Biochemist: The target is a ubiquitin-like protein from the scallop family, Pectinidae. The site is an exposed sheet where greasy side chains lie among glutamines, lysines and an arginine. How does a binder cover the hydrocarbon without stranding those polar groups?

The target sequence: MQIMVQAGTDGKTQLVDAEPSESMASLFQKISDQRGVEKQYLQIVYAGKTFRPGDARTDHKTIADLGMKDRSLVQLVTRLPGGQ

The starting minibinder, 94 residues long: SNELASANIKFKGKYYKLVLIDEGEKDYDTAFLLKMVPVEGKPGEYLPVAHLDEKKVLKSDNKDELLRKTSKELIKKYTGEEDVSGIEITVTVN

Predicted structure:
């Protein structure tokens, strides 16, 4: 299935290939790889909830466990140190 | 990057975004229609929040014309309105 990743109000949309059984940690890694941004600087907003890599509450949950499905849209927040 | 172009759409007081995604080696790209909602506490800012529909379109050198045409088509389909006069479309080509 494909997850739609939107980077903010003016950011671009990308499609990420993932299986429903994949972990949220795997999804974060795929987003990190495609954007060239280290995973620690990412967070996702989906269905009004915020998820961060390394969060013990979510890292081991599957994409399906969070209710994501084909064509689900997630918001990506990228927080880089110092703007550099 | 996957996104080749986008269109911000306003029709009958509601906001949408059409994003054109590069399908690579295929002979088509895919246009995705997204629902927009206002960002709470930030007047004038909107955020795409849901996928509504999509269409495979032939790769085009005139993405502005392509997205304007596709926006009207998908909004007509989604809303059921036969006439989309008054639709406002702003295209950005990347």

Structural biologist: We can compare each variant with the current lead, the best design so far. All the structures and outcomes come from computation, not from experiment.

Biochemist: The binder's Phe32 rests against the target's Met4, Leu15 and Arg71. Will F32L let it engage more strongly?

Structural biologist: No, far less strongly, by prediction. No reliable complex emerges. Leucine is still hydrophobic, but probably cannot span those three side chains as a flat ring does.

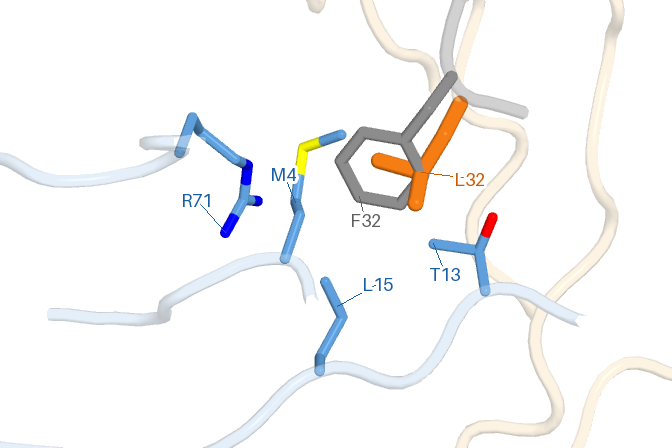
F32L beside the target's Met4, Thr13, Leu15 and Arg71, with the old side chain gray, the new one orange and target residues blue. These views use one predicted model apiece and draw its polar contacts as dashes; the text counts only contacts that most of the models share.

Biochemist: Glu45, in a binder loop, only grazes the target's Thr9. Does E45R undermine what the starting design does well?

Structural biologist: Yes, severely, in the model. The placement becomes uncertain, which so slight a contact doesn't explain.

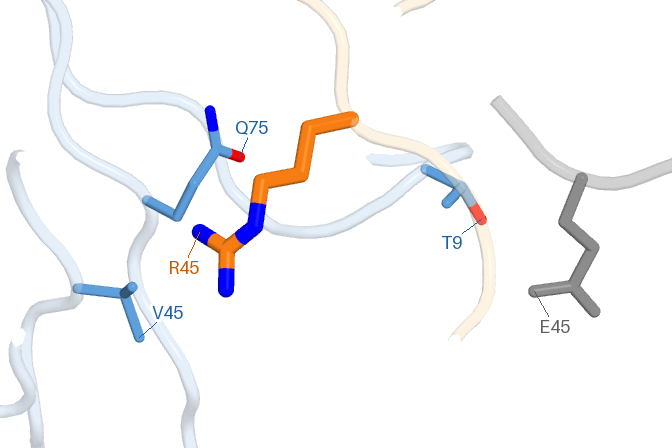
E45R laid onto the earlier pose, near the target's Thr9, Val45 and Gln75.

Biochemist: Pro48, in the binder's fourth strand, touches the target's Gln6 and hydrogen-bonds through its backbone to Gln75. Is P48L an upgrade or a downgrade?

Structural biologist: A large predicted downgrade, with no trustworthy docking. Proline's ring restricts the backbone, and may hold this strand in a shape that suits the target.

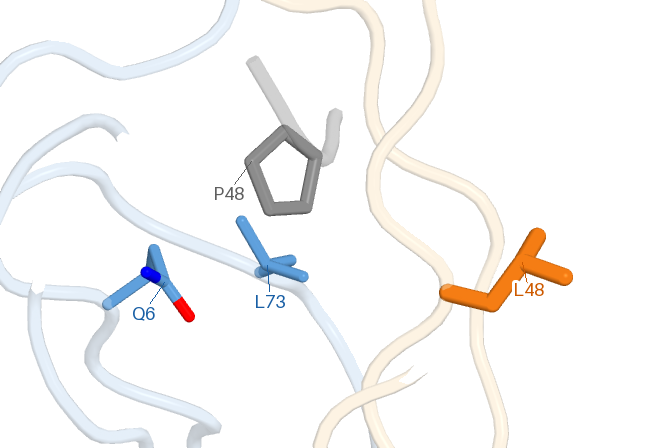
P48L laid onto the earlier pose, near the target's Gln6 and Leu73.

Biochemist: The binder's Glu54 forms a salt bridge with the target's Arg71. Is E54N worth pursuing?

Structural biologist: No, it is expected to bind far worse, and its position is unresolved. Asparagine is shorter and neutral, so losing the charge pair is the likely cause. The starting design still leads.

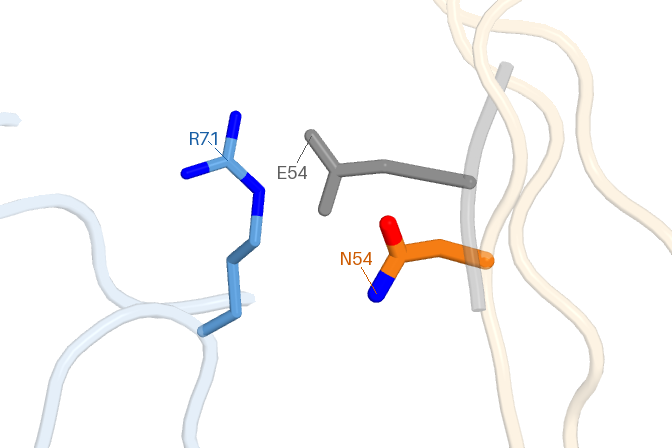
E54N with the target's Arg71.

Biochemist: Ala50, on that same binder strand, just brushes the target's Leu73. Will A50E strengthen the engagement?

Structural biologist: Yes, the prediction is stronger binding, and this becomes the current lead. Glutamate touches Leu73 just as lightly, so the contacts leave the gain unexplained.

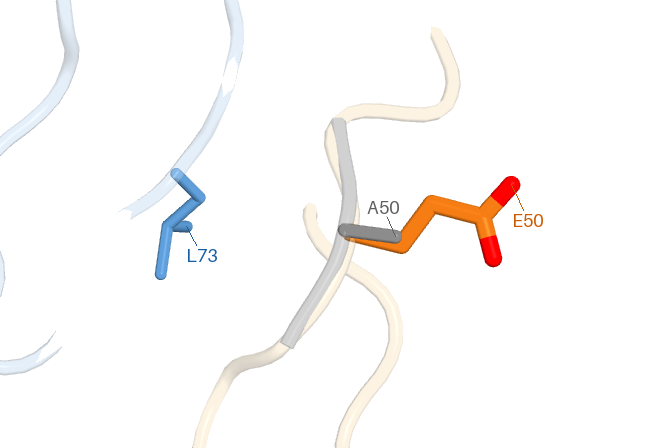
A50E with the target's Leu73.

Biochemist: Next door, the binder's Val49 lightly touches the target's Leu73 and Gln75. Does V49I undermine the current lead?

Structural biologist: No, its predicted binding keeps pace. Isoleucine makes the same faint contacts, so its extra carbon apparently finds little to cover. Valine stays.

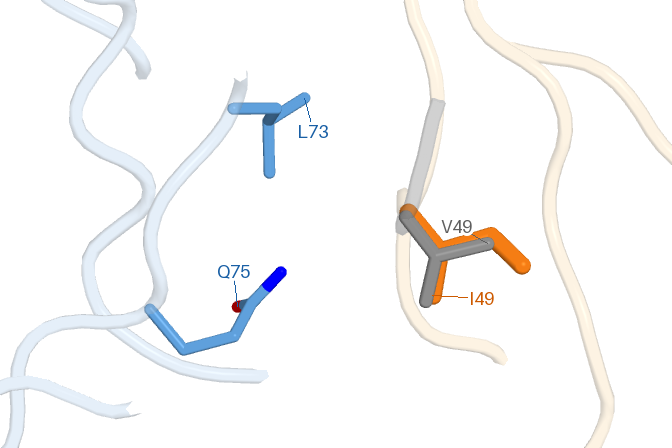
V49I with the target's Leu73 and Gln75.

Biochemist: The binder's Glu3 lies against the target's Lys12 and hydrogen-bonds to the Thr13 backbone, while its Leu47 covers Gly8, Thr9 and Gln75. Is E3G/L47A an upgrade or a downgrade?

Structural biologist: A predicted upgrade, and both substitutions carry forward. The binder shifts: Gly3 pairs backbone to backbone with the target's Thr13, and the binder's Ala47 meets the target's Val45. The binder's Ser6 and Lys17 gain hydrogen bonds to Gln6, and its Asn8 one to the Thr9 backbone. In exchange, its Phe32 leaves Leu15, and its Pro48 loses the Gln6 contact and the Gln75 bond. Smaller side chains may allow this reseating, though neither substitution can be credited alone.

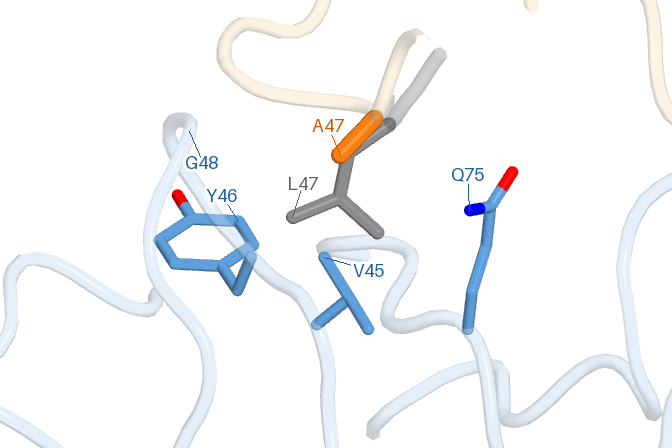
L47A, with the old binder laid onto the new pose, near the target's Val45, Tyr46, Gly48 and Gln75.

Biochemist: In that arrangement, Val39 in a binder loop also presses on the target's Val45. Is V39A worth pursuing?

Structural biologist: No, modelled binding is far worse. Alanine only skims Val45 and Gly48, while the binder's Glu40 loses Lys49 and its Pro48 loses Val74. Valine's two methyl groups probably anchor this edge of the interface.

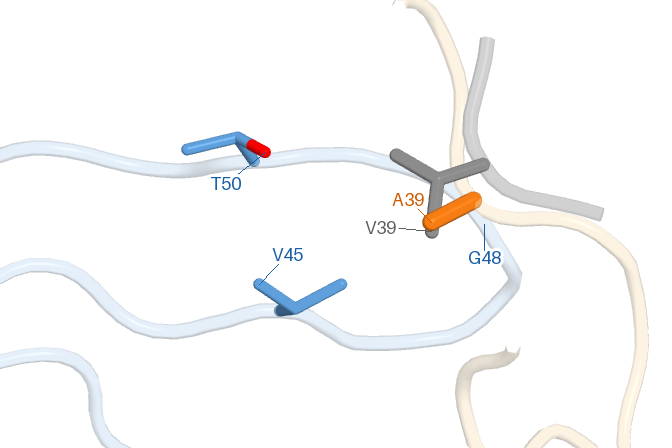
V39A with the target's Val45, Gly48 and Thr50.

Biochemist: The binder's Ala47 sits on Val45. Its Pro48 now contacts Leu73, Val74 and Gln75, and shares a backbone hydrogen bond with the target's own Ala47. Will A47T/P48L give a stronger hold?

Structural biologist: No, a far weaker one is predicted, without a dependable binding mode. Losing proline could suffice, given the earlier P48L result, so threonine's part is unknown.

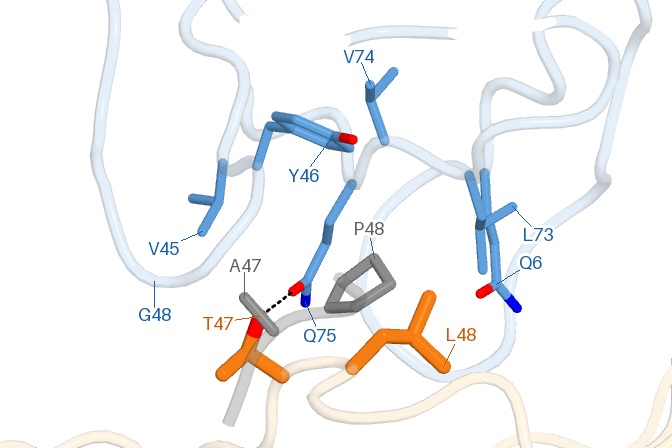
A47T/P48L with the target's Gln6, Val45, Tyr46, Gly48, Leu73, Val74 and Gln75.

Biochemist: The binder's Gly3 pairs with Thr13, and its Val49 now bonds through its backbone to the target's Tyr46 and leans on the target's Ala47. Does G3S/V49I undermine that?

Structural biologist: Yes, badly: the prediction finds no convincing fit. V49I is neutral in the earlier pose, which might implicate serine, but position 49 has new neighbors now, so either could be responsible.

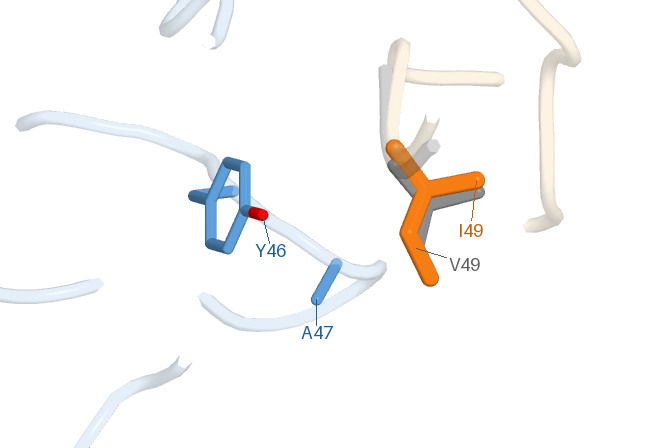
V49I with the target's Tyr46 and Ala47.

Biochemist: Met36, in the binder's third strand, hardly reaches the target's Gln75, and Pro48 sits on Leu73, Val74 and Gln75. Upgrade or downgrade for M36T/P48F?

Structural biologist: A predicted downgrade. Thr36 makes no lasting contact, and Phe48 lies against the target's Tyr46, Ser72 and Leu73 without proline's backbone bond. The binder picks up contacts with Gln14, Met4 and Thr9, but its Asn8 loses the Thr9 bond, its Ile21 leaves Met4, and its Val37 leaves the target's Ala47. The new packing apparently doesn't repay those losses.

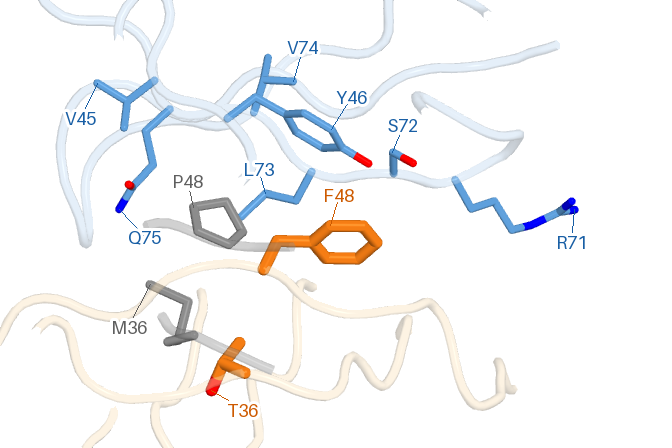
M36T/P48F with the target's Val45, Tyr46, Arg71, Ser72, Leu73, Val74 and Gln75.

Biochemist: Ile21, in the binder's second strand, covers the target's Met4 and Leu15, and Pro48 has the same partners as before. Is I21F/P48T worth pursuing?

Structural biologist: No, computed binding is far worse, and the docking is unreliable. Phenylalanine might crowd that patch, but proline's removal could account for everything.

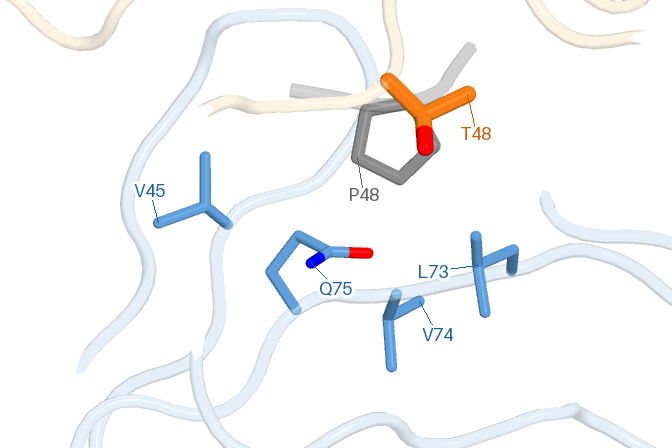
P48T with the target's Val45, Leu73, Val74 and Gln75.

Biochemist: Glu40, in a binder loop, pairs its backbone with the target's Gly48 and lies along Lys49, while Gly3 holds Thr13. Will G3A/E40D engage more strongly?

Structural biologist: No, far less strongly in the model, with no settled orientation. Both variants that add a side chain to Gly3 fare poorly, suggesting little room there in this pose. Each has a second substitution, though, and the shorter aspartate might also lose Lys49.

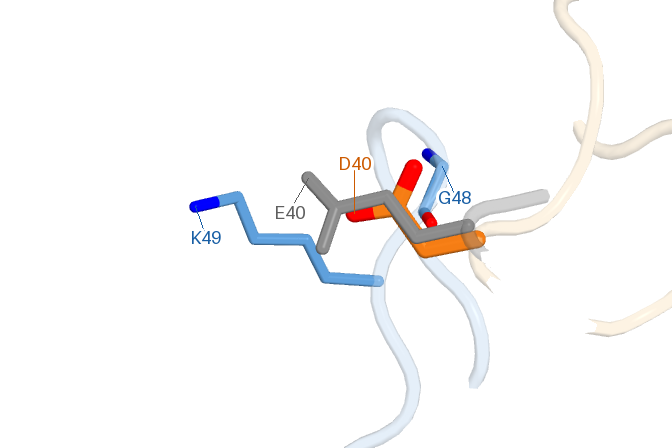
E40D with the target's Gly48 and Lys49.

Biochemist: Ser1, at the binder's tip, grazes the target's Thr13 and Gln14. Does S1R undermine the current lead?

Structural biologist: No, predicted binding is about level. Arginine hydrogen-bonds to the target's Gln2 and gains packing and a backbone bond with Leu15, but also approaches the positive Arg71. Repulsion may cancel the gains, and serine stays.

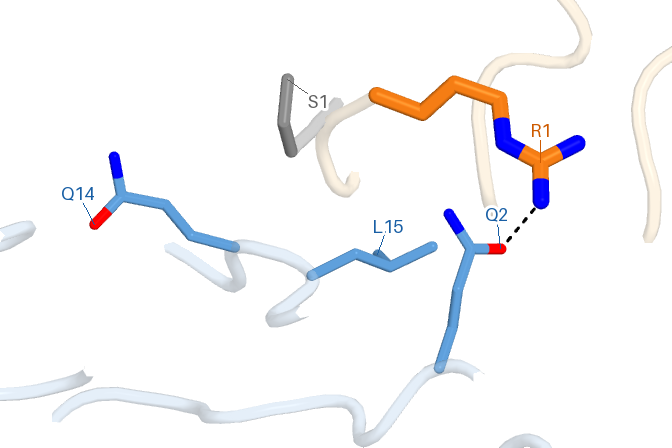
S1R with the target's Gln2, Gln14 and Leu15.

Biochemist: What about P48V alone, where the binder's proline bonds to the target's Ala47 and touches Leu73, Val74 and Gln75? Upgrade or downgrade?

Structural biologist: A steep predicted downgrade, with no credible complex. Valine is close to proline in size, which suggests that the ring's shape and constraint matter more than hydrophobic bulk.

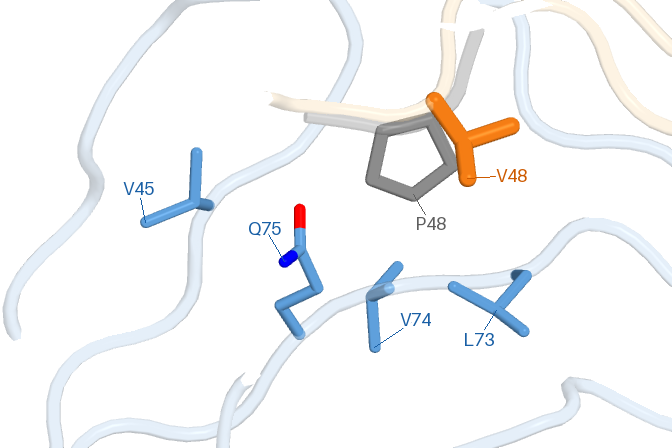
P48V with the target's Val45, Leu73, Val74 and Gln75.

Biochemist: The binder's Lys14 has no steady partner on the target, and its Leu34, in the third strand, rests on Leu73. Is K14R/L34M worth pursuing?

Structural biologist: Yes, it is predicted to bind better and becomes the current lead. Met34 reaches the target's Ser72 as well as Leu73, and the binder's Gly3 adds a backbone bond to Lys12. Arg14 still has no regular contact, so the flexible methionine is the likelier contributor, though it isn't isolated.

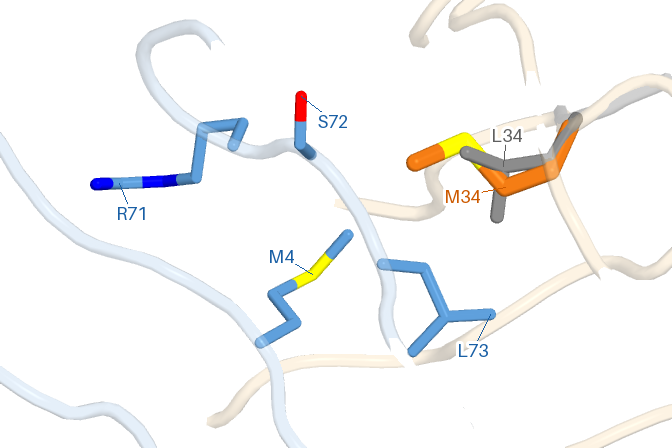
L34M with the target's Met4, Arg71, Ser72 and Leu73.

Biochemist: In this lead, the binder's Pro48 touches Leu73 and Val74 and keeps its bond to the target's Ala47. Will P48L strengthen the engagement here?

Structural biologist: No, predicted binding is far weaker, and the placement is again doubtful. The apparent need for proline's constrained shape survives the change of surroundings.

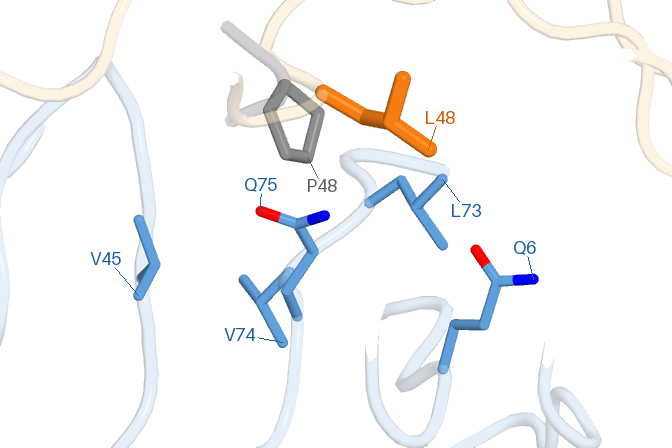
P48L with the target's Gln6, Val45, Leu73, Val74 and Gln75.

Biochemist: The binder's Met34 lies against the target's Ser72 and Leu73. Does M34Q undermine what the current lead does well?

Structural biologist: No, the model says it builds on it, and glutamine is kept. It still touches Leu73 and adds a hydrogen bond to the target's Arg71 backbone, although the binder's Lys17 stops packing against Gln6. Glutamine has roughly methionine's reach with a polar tip, which probably suits a spot where hydrocarbon borders exposed backbone.

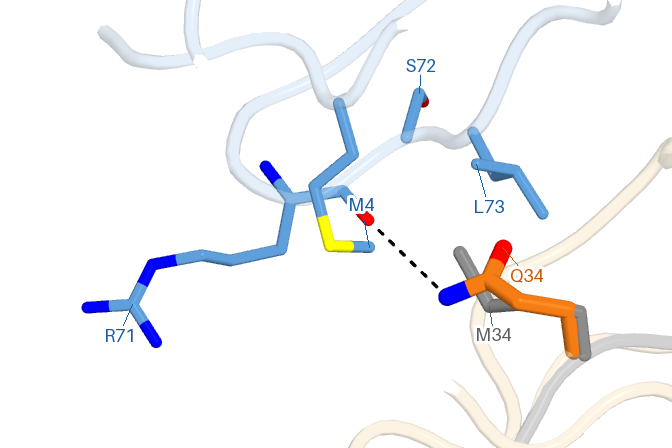
M34Q with the target's Met4, Arg71, Ser72 and Leu73.

Biochemist: Which design comes out best overall?

Structural biologist: That one, which differs from the start by E3G/K14R/L34Q/L47A/A50E. It is predicted to bind far better than the starting design, with a confidently modelled interface.

Its sequence: SNGLASANIKFKGRYYKLVLIDEGEKDYDTAFLQKMVPVEGKPGEYAPVEHLDEKKVLKSDNKDELLRKTSKELIKKYTGEEDVSGIEITVTVN

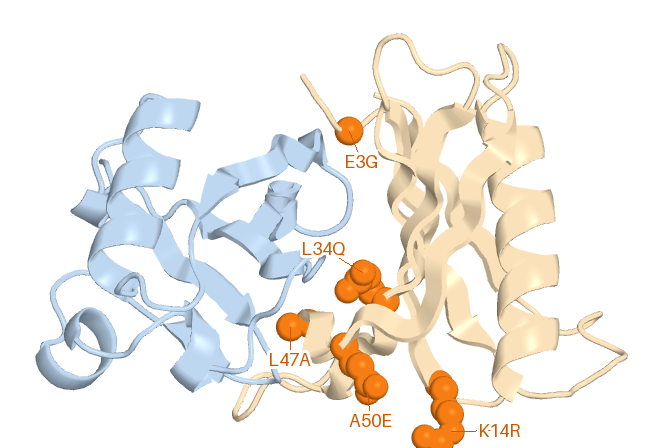
The whole final complex, with the target pale blue, the binder pale orange and side chains that differ from the start as orange spheres.

Biochemist: So what does this target want from a binder?

Structural biologist: The predictions favor hydrophobic cover bordered by hydrogen bonds. The binder's Val19, Ile21 and aromatic Phe32 cover the target's Met4 and its neighbors, while Val39 and a small residue at 47 meet Val45. Proline is favored at binder position 48, and glutamine at 34, both against Leu73.

Around them, the binder's Gly3, Glu40, Pro48 and Val49 make backbone bonds to the target's Thr13, Gly48, Ala47 and Tyr46, respectively. Its polar Ser6, Asn8 and Lys17 serve Gln6 and Thr9. Glutamate is favored at binder position 50 for unclear reasons, and at 54 on evidence from the starting pose, although that salt bridge is not among the final contacts.

The predictions argue against replacing Pro48, shrinking Phe32 or Val39, or putting arginine at binder position 45. More tentatively, they discourage enlarging Gly3 or bringing positive charge near the target's Arg71.